Student: What chemical problem does this site pose for a binder?

Tutor: The target, a predicted bacterial endonuclease of the GIY-YIG superfamily, offers a hydrophobic patch amid arginines, lysines and glutamates. A binder has to cover the patch while accommodating those charges. All structures and outcomes here are computed, not measured.

Student: The target sequence is: MYCRCFYVYMLTNKTNSVIYTGVTNNLVRRVFEHKRKWTKGFTEKYNVDKLVYYEVFDHIEMAIRREKQIKGYTRNKKEDLINAVNPVKEELYHNGHITKLPSQNKDTNPSLRGPSRGLSL

The starting minibinder, of 67 residues, is: QTDLEYLSKLFENFLEVAEKATKRLLKRAKKNPGAYKIYIKFEKIIDKQTDEFFELLRKVLDKEEKQ

The two are predicted to dock like this:
Amino acid sequence: MYCRCFYVYMLTNKTNSVIYTGVTNNLVRRVFEHKRKWTKGFTEKYNVDKLVYYEVFDHIEMAIRREKQIKGYTRNKKEDLINAVNPVKEELYHNGHITKLPSQNKDTNPSLRGPSRGLSL
Amino acid sequence: QTDLEYLSKLFENFLEVAEKATKRLLKRAKKNPGAYKIYIKFEKIIDKQTDEFFELLRKVLDKEEKQ
């Protein structure tokens, strides 16, 4: 059954020294492509293929905004997100299955909404 | 309605249609092993176009935030 879910995710290398952020409509397939080096570019060149974090969205617009927000975070802030739900940075992808993280519906969680220009000021 | 919102909704509709087509093609491939290569090629085409749509949406968001 097709899930109309969208995912913002973070990959790291074996030593957890490099963090890549991406967005997809199919997390299982995308991570498999990274591990097989089918997705050419940065992650392929630096062996960044361990799935350590993801967020689930019902709508593409919110996922795209969140991806951009996270890409602009410092490394420490990205690590804060990961540590809240996966502090040991274990692999979340196992033979076509994704480990379920604590429920995080980003469309309804104010701390995970994208930046709002002019809001609150 | 912003351009990002408009295009995001159009892209979501495209993904629904692509998923249905992919499921139909997979069903044929399970009955006809020789059709599995076609299924794989079709999935790769959809994946590539999906990547291009995400990239377009990123560019639209960038322009929105510069204004």

Trial 1 makes Asp51Pro + Leu57Ala + Arg58Trp in the binder. Asp51 pairs with the target's Arg30, Leu57 packs against its Ile64, and Arg58 pairs with its Glu67. What happens?

Tutor: The design ranks far worse than the start. Ala57 still reaches Ile64, and Trp58 lies against the target's Glu67, Lys68 and Lys71, but both salt bridges are gone. Proline probably also strains the second helix.

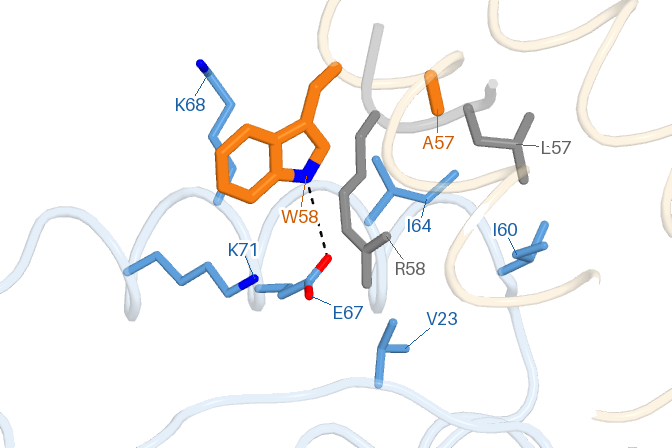
Arg58Trp and Leu57Ala near the target's Ile64, Glu67 and Lys71, with old side chains gray, new ones orange and target residues blue. In every panel, a dashed line is a polar contact in that particular model; the text goes by what most predictions agree on, which may be fewer bonds.

Student: Trial 2 returns to the start with Glu43Arg + Glu65Asp. Glu43 has no steady partner, while Glu65 pairs with the target's Lys68.

Tutor: This ranks better and becomes the best design so far. Asp65 keeps the salt bridge, and Arg43 rests against the target's Arg29. The added contact may help, though either replacement could be responsible.

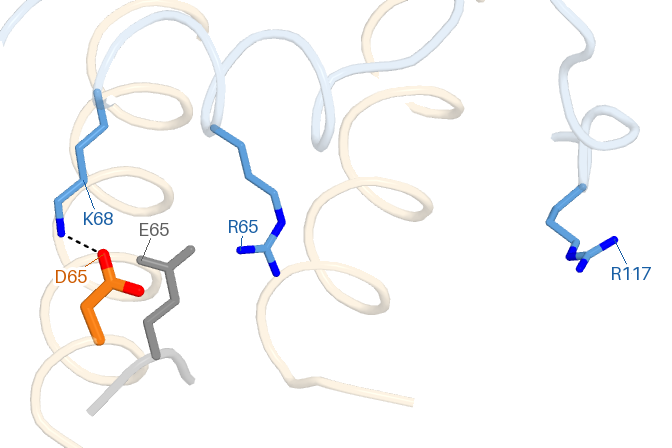
Glu65Asp beside the target's Arg65 and Lys68.

Student: Trial 3 adds Glu12Leu + Asn13Lys + Glu19Asp. On the target, Glu12 touches Arg4 and Phe6 and hydrogen-bonds to Ile60's backbone, Asn13 grazes Arg4, and Glu19 engages Asn25 and Arg29.

Tutor: It ranks worse. Leu12 keeps only Phe6, Lys13 finds no partner, and Asp19 switches to Arg4. The first helix seems less well anchored.

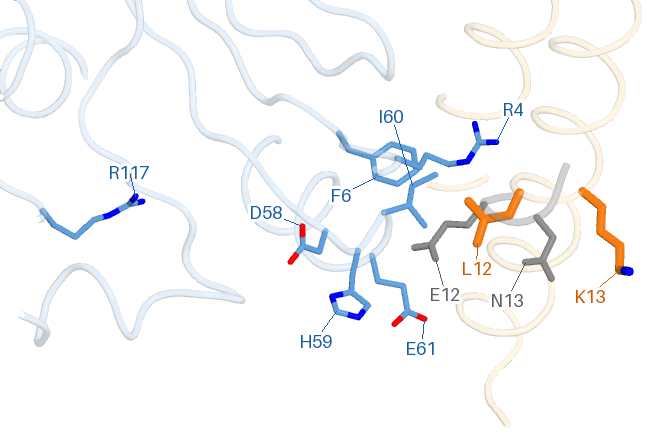
Glu12Leu and Asn13Lys near the target's Arg4, Phe6 and Ile60.

Student: What about trial 4, Glu19Lys + Leu61Ile + Glu64Phe? Glu19 pairs with the target's Arg29, Leu61 covers its Ile64, Arg65 and Lys68, and Glu64 pairs with its Arg65.

Tutor: The result ranks far worse. Lys19 reaches the backbone of the target's Cys3, Ile61 slides from Lys68 toward Glu61, and Phe64 has no steady contact. Removing acids that face arginines is a likely cost.

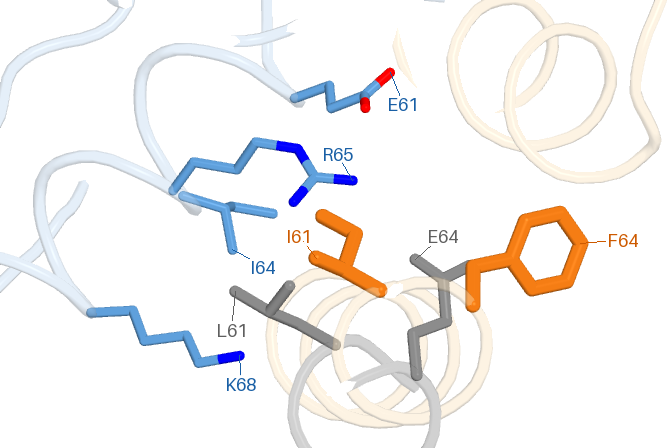
Leu61Ile and Glu64Phe near the target's Ile64, Arg65 and Lys68.

Student: Trial 5 is Glu12Met + Glu19Arg + Phe54Tyr. Both glutamates have the partners we just saw, and Phe54 sits on the target's Val23, Thr24 and Ile64.

Tutor: It ranks far worse, and the prediction cannot place the binder with confidence. With no contacts to read, I can only suspect charge repulsion at Arg19 or an awkwardly buried hydroxyl on Tyr54.

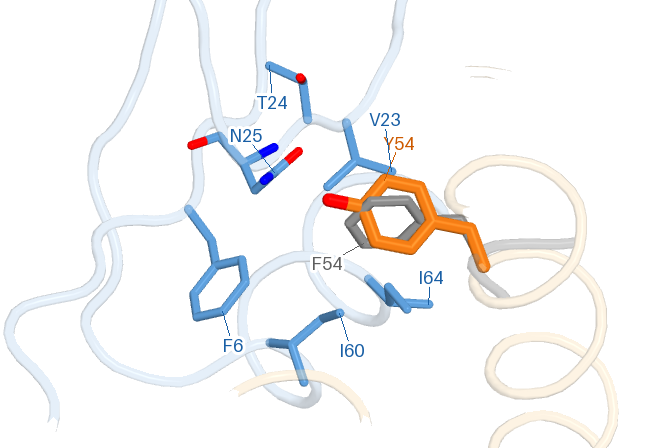
Phe54Tyr near the target's Val23, Thr24 and Ile64.

Student: In trial 6 we have Glu12Phe + Glu16Asp + Lys23Ala. Glu12 contacts the target's Arg4, Phe6 and Ile60, Glu16 pairs with Arg4, and Lys23 has no steady partner.

Tutor: That combination ranks worse, and the binder shifts. Phe12 covers the same residues plus the target's Asn25, and Asp16 keeps its salt bridge. However, the backbone hydrogen bond goes, and the binder's Leu4 and Ser8 lose contacts, which may outweigh the new packing.

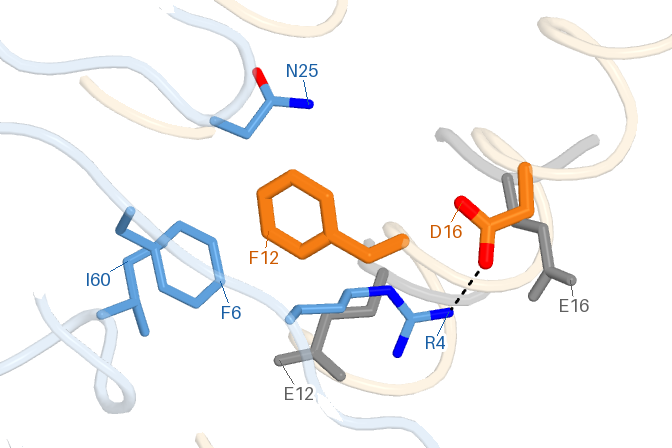
Glu12Phe and Glu16Asp near the target's Arg4, Phe6 and Ile60, with the old binder laid onto the new pose.

Student: Trial 7 brings Leu4Phe + Leu26Glu + Arg43Leu. Leu4 touches the target's Glu61 and Arg65, Leu26 has no steady contact, and Arg43 leans on its Arg29.

Tutor: Here the design ranks better, so all three enter the best design so far. Phe4 packs against the target's Glu61 and Ile64, Leu43 meets its Trp38, and Glu26 stays out of contact. Covering more hydrophobic surface plausibly explains the gain.

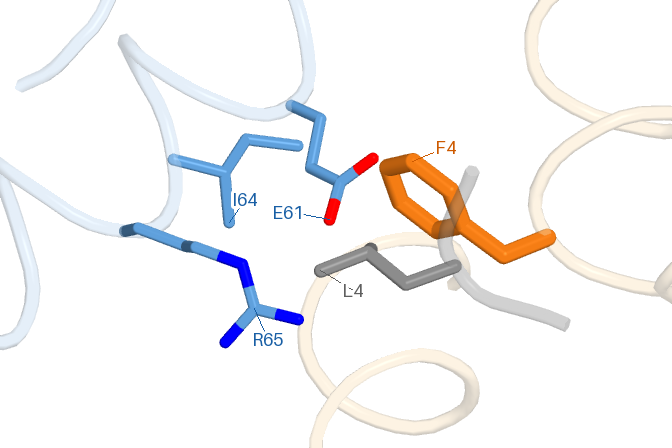
Leu4Phe beside the target's Glu61, Ile64 and Arg65.

Student: Trial 8 builds on that with Glu16Tyr + Thr22Val + Arg58Gln. Glu16 and Thr22 only brush the target's Arg4 and Arg29, respectively, while Arg58 pairs with its Glu67 but lies near its Lys71.

Tutor: It ranks about the same and is not kept. Tyr16 and Val22 remain marginal, and Gln58 touches the target's Ile64. Losing an attraction and a repulsion together may roughly cancel.

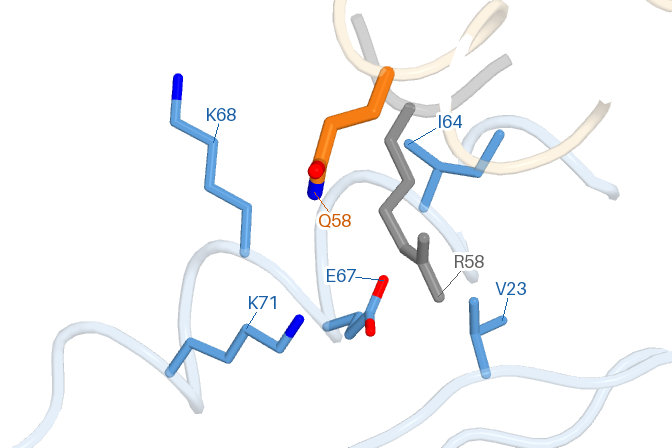
Arg58Gln near the target's Ile64, Glu67 and Lys71.

Student: How does trial 9, Ser8Phe + Ile40Phe + Asp65Tyr, fare? Ser8 grazes the target's Ile60, Ile40 touches its Trp38, and Asp65 now pairs with its Arg65.

Tutor: It ranks far worse. On the target, Phe8 meets Ile60 and Glu61, Phe40 stays on Trp38, and Tyr65 hydrogen-bonds to Arg65. The rings all find partners, but these apparently do not make up for the lost charge pair and the binder's Phe4 leaving Ile64.

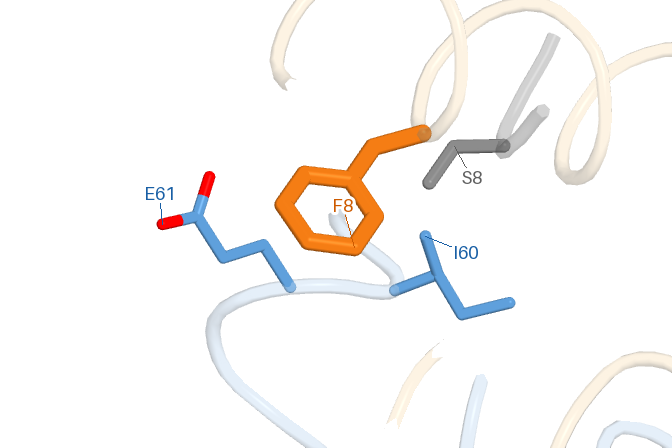
Ser8Phe beside the target's Ile60 and Glu61.

Student: Trial 10 is Glu12Lys + Asp65Phe, where Glu12 rests on the target's Phe6 and Asp65 pairs with its Arg65.

Tutor: The pair ranks worse. Both new side chains keep those neighbors, but Phe65 cannot form a salt bridge. Making the binder more positive probably suits this arginine-rich surface poorly.

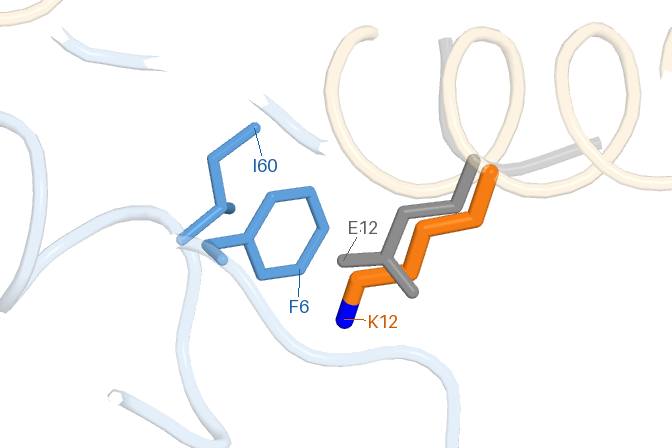
Glu12Lys near the target's Phe6 and Ile60.

Student: Next is trial 11, Phe4Met + Ser8Leu + Glu19Gln. Phe4 covers the target's Glu61 and Ile64, Ser8 skims its Ile60, and Glu19 pairs with its Arg29.

Tutor: This one ranks far worse. Leu8 packs against Ile60, but Met4 loses steady contact and neutral Gln19 merely brushes the target's Tyr2 and Arg117. The first helix likely gives up both a hydrophobic and a charged anchor.

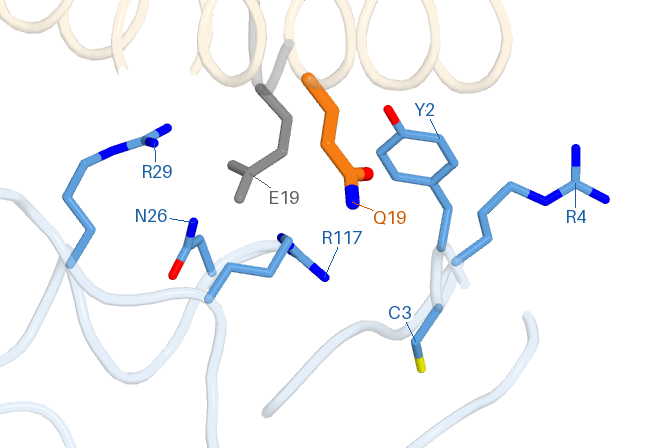
Glu19Gln near the target's Tyr2, Arg4 and Arg29.

Student: And trial 12, Glu19Tyr + Leu43Glu? Glu19 pairs with the target's Arg29, and Leu43 lies on its Trp38.

Tutor: The design ranks worse, with a shifted pose. Tyr19 meets the target's Tyr2 and Arg4, and Glu43 takes over Arg29. The binder's Ile40 and Lys44 also leave Trp38, so uncovering that ring may be the cost.

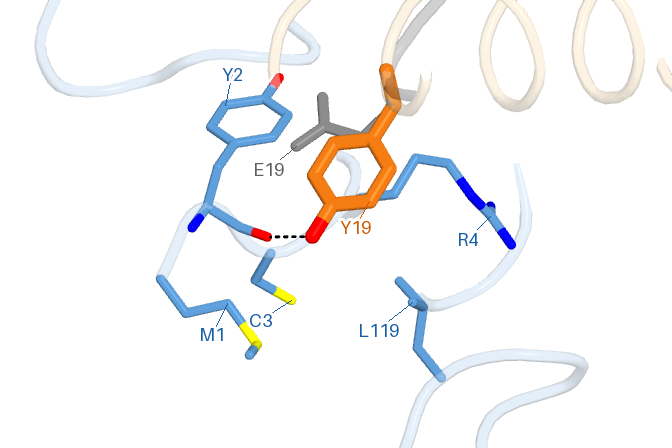
Glu19Tyr near the target's Tyr2 and Arg4, with the old binder laid onto the new pose.

Student: Trial 13 combines Ser8Lys + Glu12Phe + Leu25Ala. Ser8 hardly reaches the target's Ile60, Glu12 touches its Phe6, and Leu25 has no steady partner.

Tutor: It ranks better and is now the best design so far. Lys8 lies along Ile60 and pairs with the target's Glu61, while Phe12 spans its Arg4, Phe6 and Ile60. Ala25 makes no contact, and the binder's Glu19 moves to Arg4. Phe12 also appears in trial 6, which ranks worse, so any benefit seems to depend on context. Here Glu12 has no backbone hydrogen bond to lose.

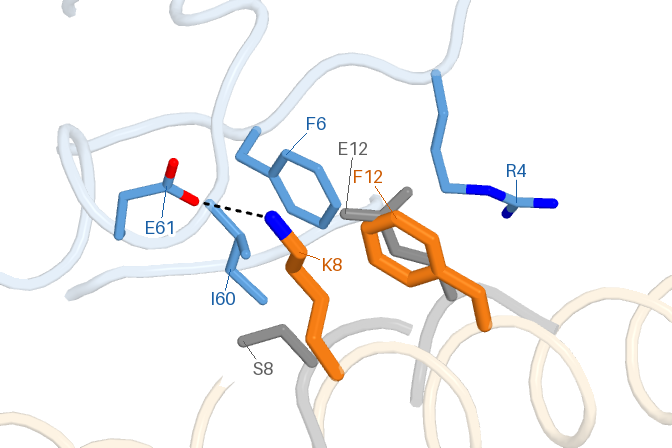
Glu12Phe and Ser8Lys beside the target's Arg4, Phe6, Ile60 and Glu61.

Student: Trial 14 takes that design and adds Glu19Asp + Asp65Tyr. The old acids pair with the target's Arg4 and Arg65, respectively.

Tutor: It ranks worse. Asp19 keeps its salt bridge, whereas Tyr65 offers packing and a hydrogen bond instead. Every aromatic tried at binder position 65 accompanies a drop, suggesting that charge matters there.

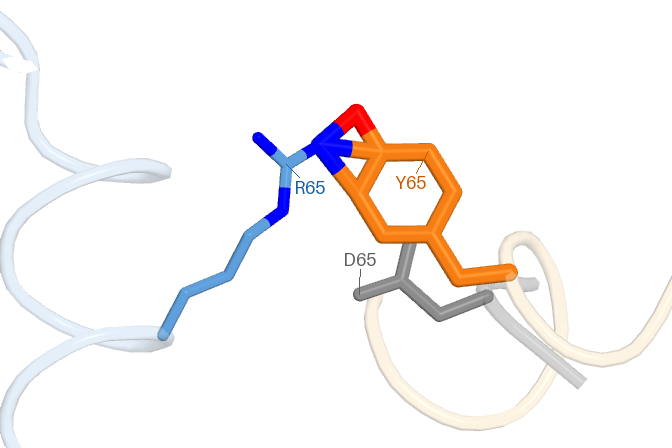
Asp65Tyr beside the target's Arg65.

Student: What follows from Ile40Thr + Leu61Arg in trial 15? Ile40 touches the target's Trp38, and Leu61 covers its Glu61, Ile64 and Arg65.

Tutor: The design ranks far worse, and no reliable pose emerges. Both replacements make a hydrophobic contact polar, and Arg61 might be repelled by the target's Arg65, but there are no contacts to confirm this.

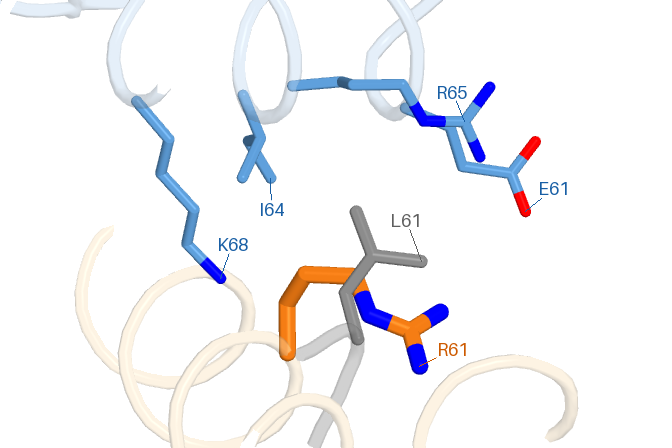
Leu61Arg near the target's Glu61, Ile64 and Arg65.

Student: Trial 16 is Phe11Asn + Leu43Tyr. Phe11 packs against the target's Ile60, and Leu43 against its Arg29 and Trp38.

Tutor: It ranks far worse. Asn11 has no steady contact, and Tyr43 trades Trp38 for the target's Phe32. The binder's Glu19 gains polar partners, but these apparently cannot replace the lost hydrophobic cover.

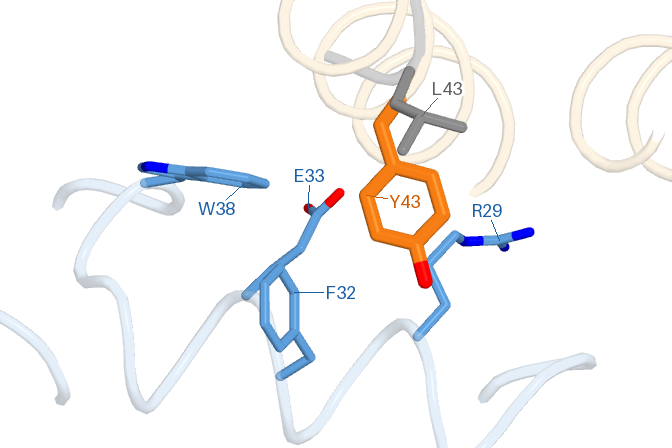
Leu43Tyr near the target's Arg29, Phe32 and Trp38.

Student: Trial 17 makes Phe12Asn + Leu15Ile + Glu16Leu. On the target, Phe12 spans Arg4, Phe6 and Ile60, Leu15 touches Arg4 and Asn25, and Glu16 grazes Arg4.

Tutor: This ranks worse. Asn12 only brushes Phe6, Ile15 scarcely reaches Asn25, and Leu16 loses touch. The binder's Glu19 also loses Arg4, so this stretch of helix probably fits more loosely.

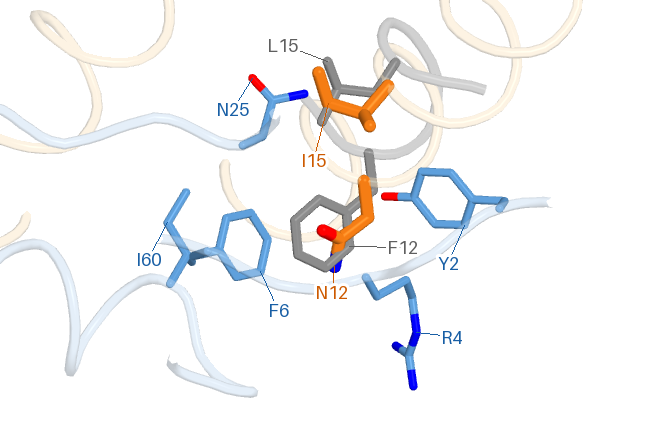
Phe12Asn and Leu15Ile near the target's Arg4, Phe6 and Asn25.

Student: Which design is best overall?

Tutor: The one from trial 13, which ranks far better than the start and has a confidently predicted interface. It carries Leu4Phe + Ser8Lys + Glu12Phe + Leu25Ala + Leu26Glu + Glu43Leu + Glu65Asp.

Its sequence is: QTDFEYLKKLFFNFLEVAEKATKRAEKRAKKNPGAYKIYIKFLKIIDKQTDEFFELLRKVLDKEDKQ

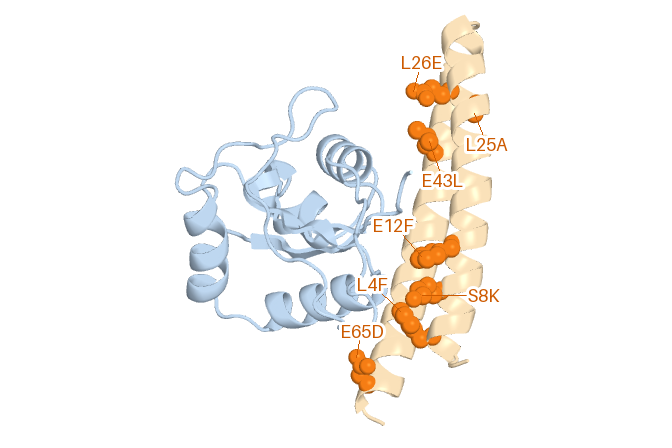
The final complex, with the target pale blue, the binder pale orange and side chains that differ from the start as orange spheres.

Student: So what does this target want from a binder?

Tutor: No replacement is tested alone, so individual credit is uncertain, but the predictions favor a hydrophobic center with matched charges around it. The binder's Phe4, Phe11, Phe12, Phe54 and Leu61 cover the target's Phe6, Val23, Ile60 and Ile64. Its Leu15 meets the target's Arg4 and Asn25, and its aliphatic Ile40 and Leu43 cover Trp38.

Around them, the predictions favor acids at binder positions 19, 47, 51, 62 and 65, facing the target's Arg4, Arg29, Arg30, Lys68 and Arg65, and a lysine at position 8 facing its Glu61. Binder positions 16, 22 and 58 look more tolerant. The predictions disfavor replacing Glu19 or Asp65, making the hydrophobic contacts polar, putting proline within a helix, and adding rings where a charge pair is available.